User: How can a small helical binder grip a surface where greasy side chains lie among charges and exposed backbone, groups that are costly to strip of water? The target is an HTH deoR-type domain-containing protein from Enterobacteriaceae.

Target: MTNTVKINQIDRVAIAVLHMPGCVIRDICEALDVSASTACNFLRSLTRKGIITRKHNGTQYVYTAAEGACIPDVVLPFMLEKPKDPEKLQAVEALAQELELKGLWRRAATQYTSALNMACNSNEMLRLCQRRDACYRRAARRA

Starting minibinder: MSLRERYRAFERALRKMERRFASQFRRRRRNGRSSRSLLNRFQRAEKQMMKKYQPVIQAAADAEEED

Backbone model:
């Protein structure tokens, strides 16, 4: 497969840190589909080179791109993930919550289903599933 | 099968699917593995489930409005 630009793994990590200031190692693993050991090695190397900086928050290190660092201006696949229209996702969730207040649980669940099709990470997916499941449980008790 | 019985079958199928995927998401986070392919698989399964049960989902929603 030929792509427009080939980016090595260490540069991919640097680009991810630039896009996610204050990120932790788990954020890099999820964004780039890499193991914790791989992410750790590249984060350490980038820190030694002065391309990124780190600060310990009491629990773990958080990473930020160093001021003036030379990091490629390239768009990675995780930057192009859904939703393409985050305002639409927010509007659908607001409608679902409005329907919940009216006790229209099954209609609210339909709106949460639409939101799930727009979700682009596992946290959004699991949260929306939990809300929808609660709507279905409330609808079953009422009936 | 009545509408009520069909709707409950849909709910059980959906919860079972969601629980299996939630378990897989937690396992991948424990092992430091990416969840991206799992997210894509879940969204495809979700769409197939909704398509299969669309008539039941719509009928139940219509009945709810009349309460």
């Amino acid at each position: 497969m030929t792509n427009t630009v080939k980016i090595n793994q260490i540069d991919r990590v640097a680009i991810a840190v630039l896009h996610m200031p204050g990120c932790v190692i788990r954020d890099i693993c999820e964004a780039l589909d890499v193991s914790a050991s791989t992410a750790c090695n590249f984060l350490r190397s980038l820190t030694r080179k002065g391309i990124i900086t780190r600060k310990h928050n009491g629990t773990q290190y958080v990473y930020t791109a160093a001021e003036g660092a030379c990091i490629p201006d390239v768009v990675l696949p995780f930057m192009l993930e859904k939703p393409k229209d985050p305002e639409k996702l927010q509007a659908v969730e607001a409608l679902a919550q409005e329907l919940e207040l009216k006790g229209l649980w099954r209609r609210a669940a339909t709106q949460y289903t639409s939101a799930l099709n727009m979700a682009c990470n596992s946290n959004e997916m699991l949260r929306l599933c939990q809300r929808r499941d609660a709507c279905y449980r409330r609808a079953a008790r009422r009936a | 099968m009545s509408l009520r019985e069909r709707y409950r079958a849909f709910e059980r199928a959906l919860r079972k699917m969601e629980r299996r995927f939630a378990s897989q998401f937690r396992r991948r986070r424990r092992n430091g593995r990416s969840s991206r392919s799992l997210l894509n698989r879940f969204q495809r399964a979700e769409k197939q489930m909704m398509k299969k049960y669309q008539p039941v989902i719509q009928a139940a929603a219509d009945a709810e409005e009349e309460d």

Advisor: It must cover the greasy parts while giving buried polar groups new partners. Every binding verdict here, like every structure, is computed rather than measured. Each mutant is built on and compared with the reference, the best design so far.

User: Binder Phe25, in helix 1, rests against target Ser122. Estimate whether Phe25→Val improves, impairs or maintains binding.

Advisor: It likely improves binding greatly and becomes the reference. Valine still meets Ser122, while binder Phe21 gains target Met125 and Leu126. The smaller side chain probably lets the helix settle closer.

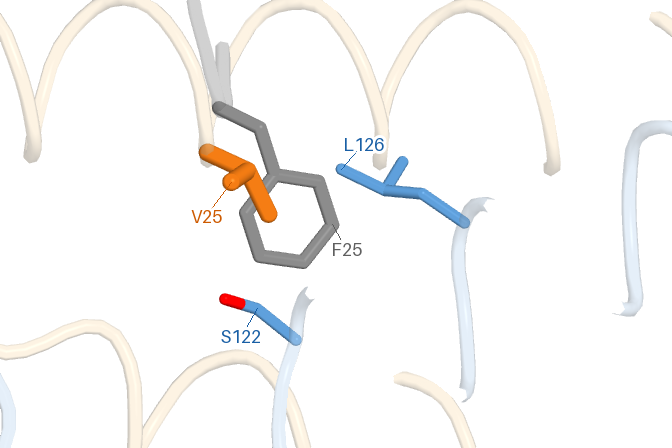
Phe25→Val is shown with the old side chain gray, the new one orange, and target Ser122 and Leu126 blue. These views use one predicted model apiece and draw its polar contacts as dashes; a bond that most other predictions lack is treated as absent in the text.

User: Binder Leu14 touches target Arg132 and Tyr136, and binder Arg29 hydrogen-bonds to target Ser122 and Asn123. Do Leu14→Tyr and Arg29→Glu damage the interface?

Advisor: Yes, binding likely suffers badly. No reliable bound structure emerges, so crowding by tyrosine and loss of arginine's hydrogen bonds are only possibilities.

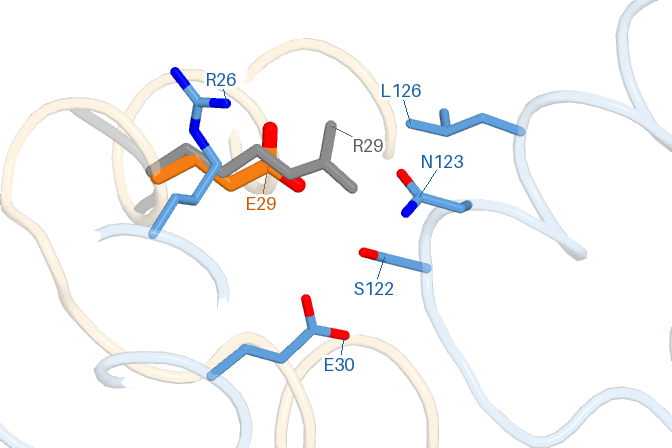
Arg29→Glu is overlaid on the earlier pose near target Glu30, Ser122 and Asn123.

User: Binder Tyr7 touches target Arg106, binder Glu46 pairs with target Arg132, and binder Glu64 hydrogen-bonds to the target backbone from Trp105 to Arg107. Is Tyr7→Pro with Glu46→Arg and Glu64→Phe a gain-of-binding mutant?

Advisor: No, it loses much of its predicted binding and cannot be placed with confidence. Each swap is suspect: proline disrupts helices, arginine repels arginine, and phenylalanine cannot replace those hydrogen bonds.

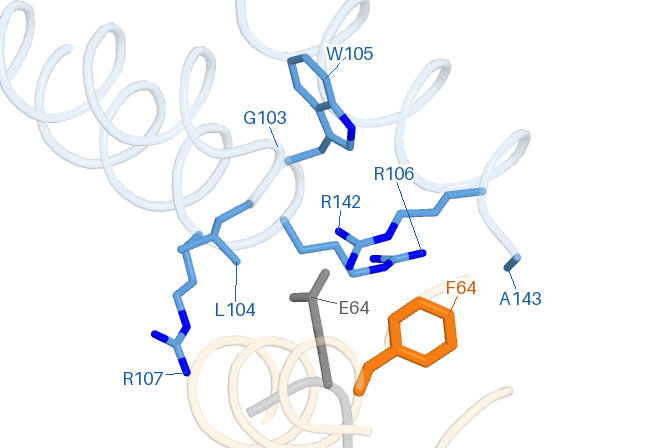
Glu64→Phe is shown with target Trp105, Arg106 and Arg107.

User: Beside Glu64 and its backbone bonds, binder Glu65 forms a salt bridge with target Arg107. Should the Glu64→Leu, Glu65→Val mutant bind worse?

Advisor: Yes, it is predicted to be far worse than the reference. Leucine only grazes target Arg106 and Ala143, and valine finds no lasting partner. The binder's tail apparently needs polar attachment here.

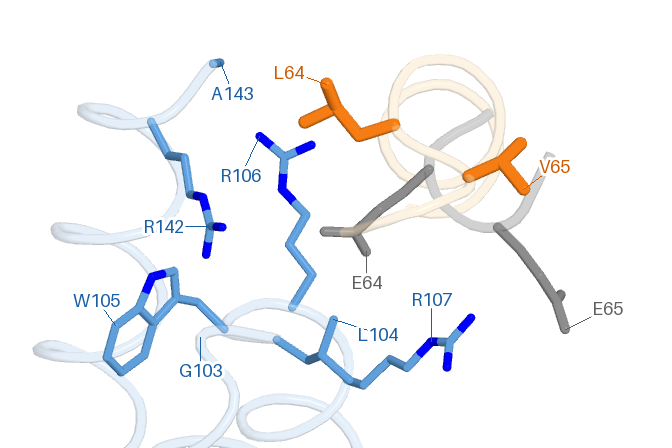
Glu64→Leu and Glu65→Val are shown with target Leu104 through Arg107.

User: Binder Phe21 covers target Met125 and Leu126, and binder Val25 meets target Ser122. Could Phe21→Val with Val25→Leu give a tighter hold?

Advisor: No, the modelled hold is much looser. Val21 reaches only Met125, while Leu25 picks up Leu126. Losing the ring, restoring bulk at 25, or both may spoil the fit.

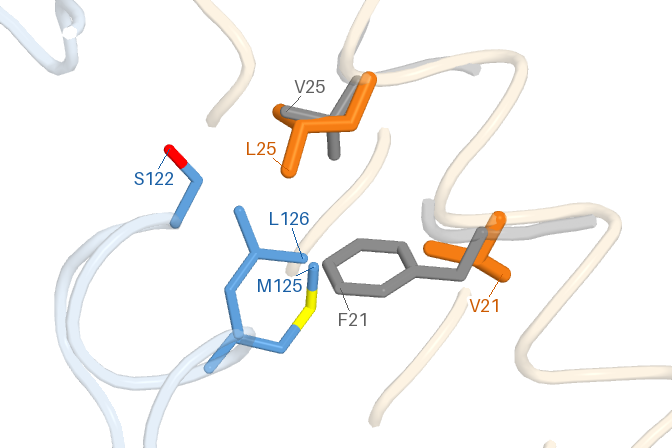
Phe21→Val and Val25→Leu are overlaid near target Ser122, Met125 and Leu126.

User: Binder Arg4 grazes target Ala143, and binder Leu14 lies against target Arg132 and Tyr136. Estimate how Arg4→Ala with Leu14→Val affects binding.

Advisor: It likely improves, and both swaps carry forward. Ala4 has no steady partner and Val14 only brushes leucine's, but binder Lys47 and Ala61 gain target Asn117 and Arg107, respectively. Trimming helix 1 may help helix 2 settle, though neither swap can be credited alone.

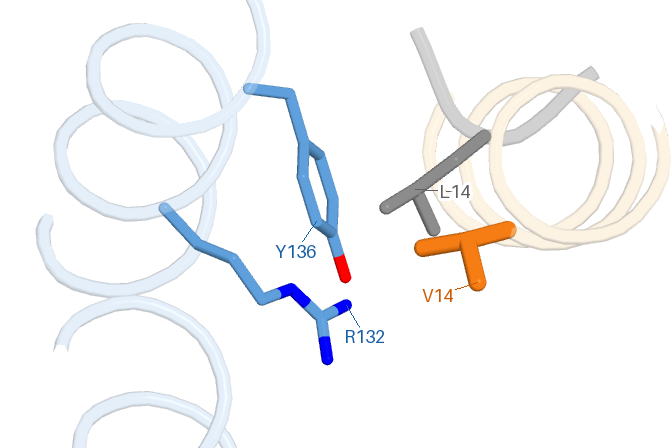
Leu14→Val is shown with target Arg132 and Tyr136.

User: Binder Ser35 skims target Asp33 and Ser122, while binder Glu64 holds the target backbone and Arg107. Do Ser35→Asp and Glu64→Asn damage the interface?

Advisor: Yes, binding likely suffers. Asp35 hydrogen-bonds to Ser122, but Asn64 hardly reaches target Arg106 and the binder shifts. Asparagine, though polar, may lack the necessary length and charge.

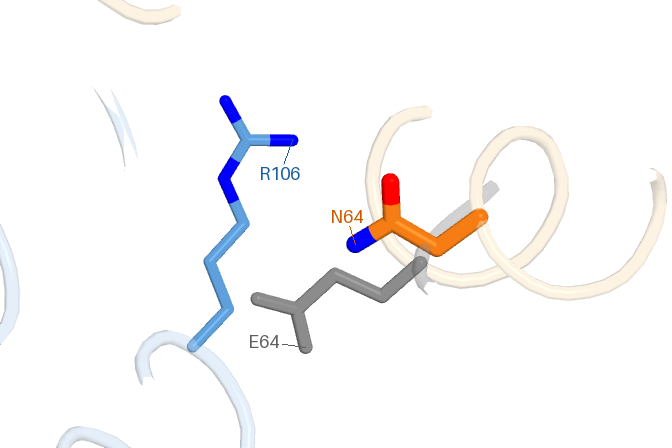
Glu64→Asn is overlaid near target Arg106.

User: Binder Tyr7 contacts target Arg106 and Tyr136, and binder Lys47 contacts target Asn117. Should Tyr7→Trp with Lys47→Ile count as a gain?

Advisor: No, it is predicted to lose binding. Tryptophan keeps both partners, but isoleucine scarcely reaches Asn117, and binder Gln43 loses its hydrogen bond to that residue's backbone. This suggests the trouble lies in helix 2.

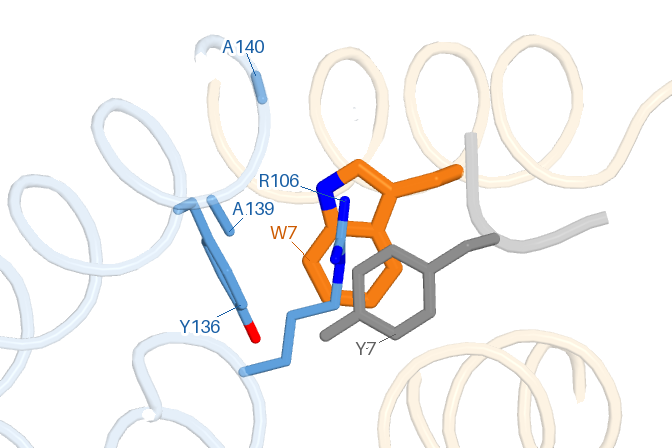
Tyr7→Trp is shown with target Arg106 and Tyr136.

User: Binder Glu18 touches target Cys129 and pairs with Arg132, close to Asp133. Binder Leu39 lies on target Asn121, Ser122 and Met125. Should Glu18→Ser with Leu39→Glu bind worse?

Advisor: No, it is expected to bind better and becomes the reference. Ser18 hydrogen-bonds to Arg132 without placing negative charge beside Asp133. Glu39 keeps leucine's partners and adds a hydrogen bond to the Ser122 backbone. Less repulsion, the added bond, or both could explain the gain.

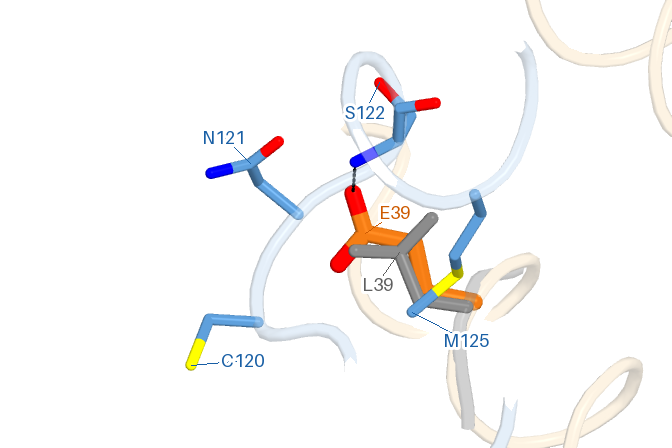
Leu39→Glu is overlaid near target Asn121, Ser122 and Met125.

User: Binder Ser35 just brushes target Ser122. Could Ser35→Thr tighten the hold?

Advisor: No, the predicted hold stays similar, so serine remains. Despite new contacts elsewhere, threonine also only brushes Ser122, and its extra methyl probably buries little.

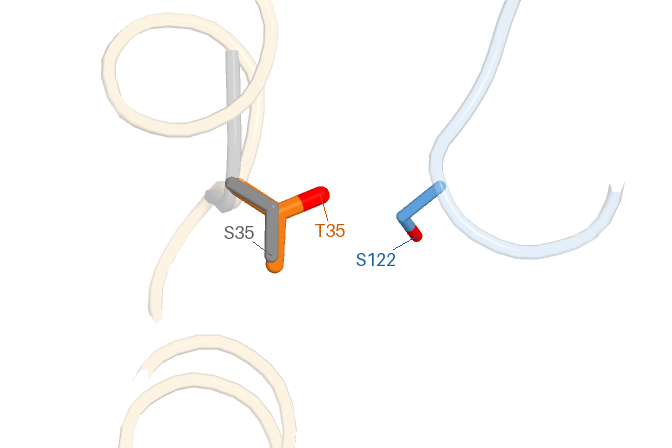
Ser35→Thr is overlaid near target Ser122.

User: Binder Glu11 and Arg15 touch target Tyr136, with Arg15 also pairing with target Asp133 near Arg137. Binder Ala63 has no steady partner. Estimate the effect of Glu11→Ala, Arg15→Met and Ala63→Glu.

Advisor: Binding likely improves, and all three join the reference. Ala11 and Met15 lie against Tyr136, Met15 still touches Asp133, and binder Ala60 gains a backbone hydrogen bond to target Arg106, which Glu63 merely skims. Methionine may help by covering the ring without repelling Arg137, but its share cannot be separated.

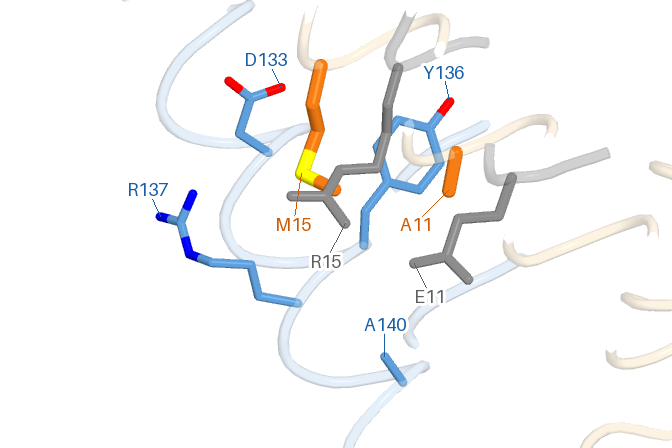
Arg15→Met and Glu11→Ala are shown with target Asp133, Tyr136 and Arg137.

User: Binder Ala22 grazes target Leu126, and binder Gln48 makes no lasting contact. Do Ala22→Ser and Gln48→Val damage the interface?

Advisor: No, binding likely holds, and the reference is unchanged. Ser22 still grazes Leu126 and Val48 remains unengaged, so both positions seem peripheral.

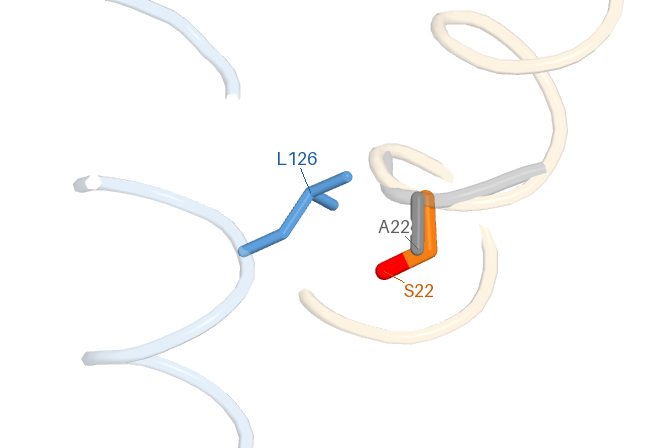
Ala22→Ser is overlaid near target Leu126.

User: Binder Arg8 and Glu63 lightly touch target Ala143 and Arg106, respectively. Is Arg8→Ser with Glu63→Thr a gain-of-binding mutant?

Advisor: No, the predicted effect is neutral, and neither is kept. Ser8 has no steady partner and Thr63 stays marginal. This hints that the earlier gain owed more to positions 11 and 15 than to Glu63.

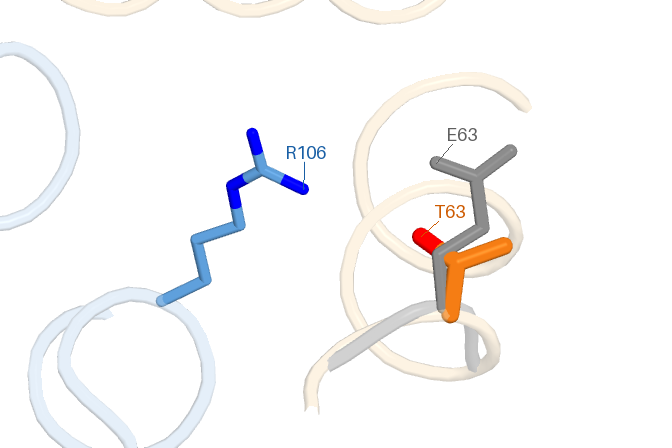
Glu63→Thr is overlaid near target Arg106.

User: Binder Phe10 meets target Tyr136, and binder Phe21 covers target Met125 and Leu126. Should Phe10→Asn with Phe21→Arg bind worse?

Advisor: Yes, far worse than the reference by prediction, with no dependable bound arrangement. Putting a charge against greasy methionine and leucine is a plausible cause, though Asn10 may contribute.

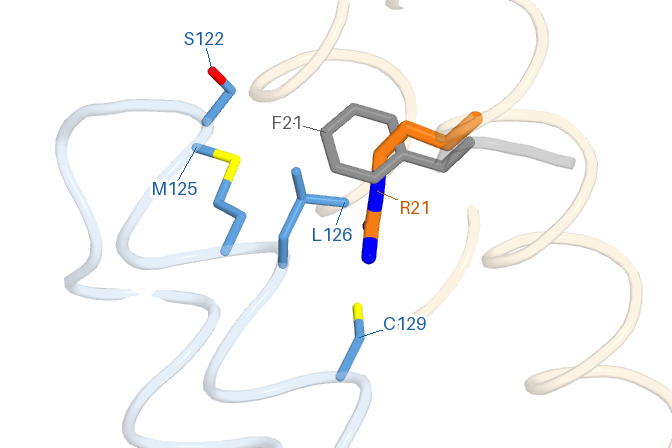
Phe21→Arg is overlaid on the earlier pose near target Met125 and Leu126.

User: Binder Phe10 touches target Tyr136, and binder Asp67 bonds backbone to backbone with target Lys102. Could Phe10→Ala with Asp67→Gln tighten the hold?

Advisor: No, the computed hold stays similar, and the reference stands. Ala10 leaves Tyr136, while Gln67 keeps the backbone bond and meets target Arg142. The ring at 10 looks dispensable, which points toward Arg21 in the previous mutant.

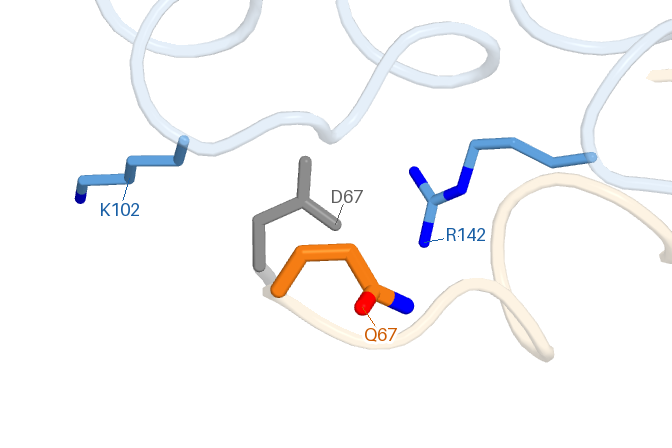
Asp67→Gln is overlaid near target Lys102 and Arg142.

User: Binder Val14 now rests on target Tyr136, and binder Glu65 skims target Gly103 and Leu104. Estimate the effect of Val14→Phe with Glu65→Leu.

Advisor: The pair likely impairs binding. Phe14 adds target Arg132, and Leu65 lies on target Leu104 and Arg107, but binder Glu64 loses its salt bridge to Arg107. That bridge also vanishes in the previous, neutral mutant, so bulk at 14 or lost charge at 65 may matter more.

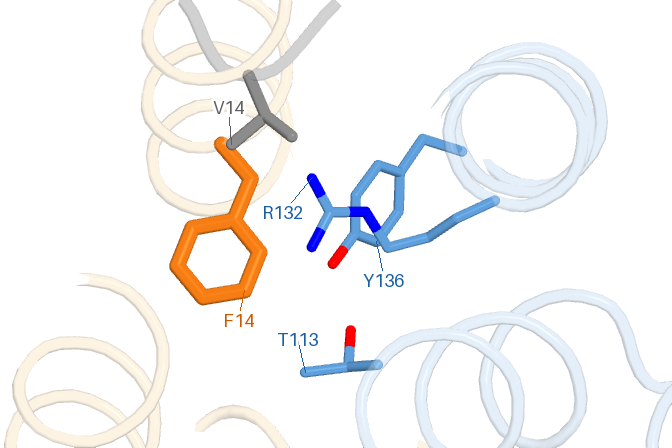
Val14→Phe is shown with target Thr113, Arg132 and Tyr136.

User: Binder Tyr7 touches target Arg106 and Tyr136, and binder Ala60 bonds to Arg106 through its backbone. Do Tyr7→Asp and Ala60→Trp damage the interface?

Advisor: Yes, binding likely suffers. Asp7 forms a salt bridge with Arg106 but leaves Tyr136, and Trp60 touches Arg106 without the hydrogen bond. Binder Met15 also loses Tyr136. The new charge pair apparently cannot repay these losses.

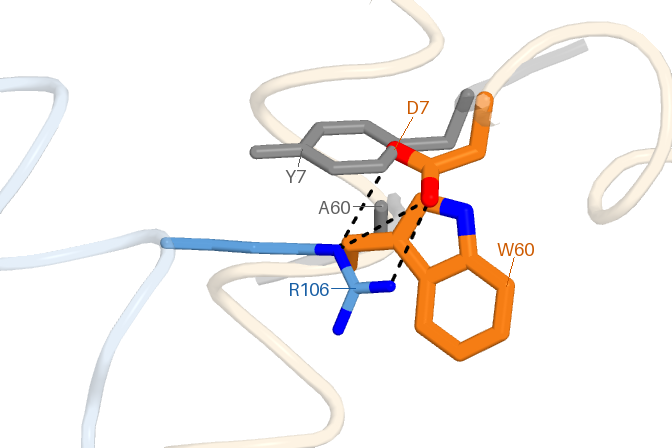
Tyr7→Asp and Ala60→Trp are overlaid near target Arg106.

User: The backbone of binder Ala61 bonds to target Arg107, and binder Glu66 pairs with target Lys102 and touches Leu104. Is Ala61→Glu with Glu66→Gly a gain?

Advisor: No, predicted binding is about unchanged, and neither is kept. Glu61 adds a hydrogen bond to target Thr110, while Gly66 gives up the salt bridge. The effects may cancel.

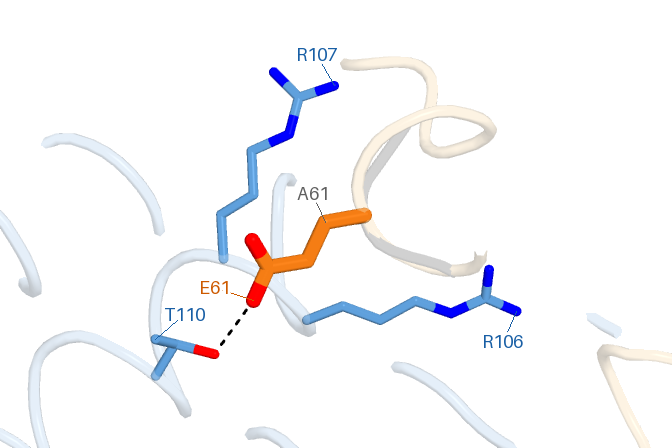
Ala61→Glu is overlaid near target Arg106, Arg107 and Thr110.

User: Which design is best overall?

Advisor: The best predicted binder is: MSLAERYRAFARAVMKMSRRFASQVRRRRRNGRSSRSLENRFQRAEKQMMKKYQPVIQAAADEEEED

It carries Arg4→Ala, Glu11→Ala, Leu14→Val, Arg15→Met, Glu18→Ser, Phe25→Val, Leu39→Glu and Ala63→Glu, and is expected to bind far better than the start.

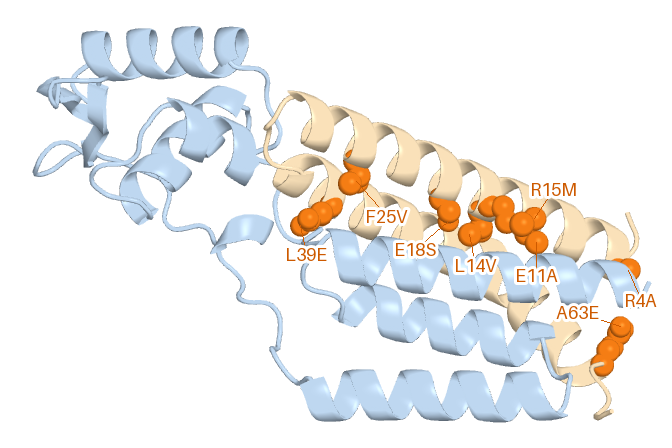
The final complex shows the target pale blue, the binder pale orange and the changed side chains as orange spheres.

User: What does this target want from a binder?

Advisor: In binder helix 1, the predictions favor compact Val25 against target Ser122, the only gain traced to a single swap, and aromatic Phe21 over target Met125 and Leu126. Around target Tyr136, they favor a ring at binder position 7 and nonpolar Ala11, Val14 and Met15. Neutral binder Ser18 suits the adjacent opposite charges of target Arg132 and Asp133.

Further along, the favored binder uses glutamates: Glu39 at the backbone of target Ser122, Glu46 at target Arg132, and especially Glu64 at the target backbone from Trp105 to Arg107. Every mutant lacking Glu64 is predicted to bind worse, though each carries other swaps.

With that same caution about combined swaps, the predictions disfavor bulk at binder positions 14 and 25, a small or charged residue at 21, and charges that pair with one target residue while repelling its neighbor.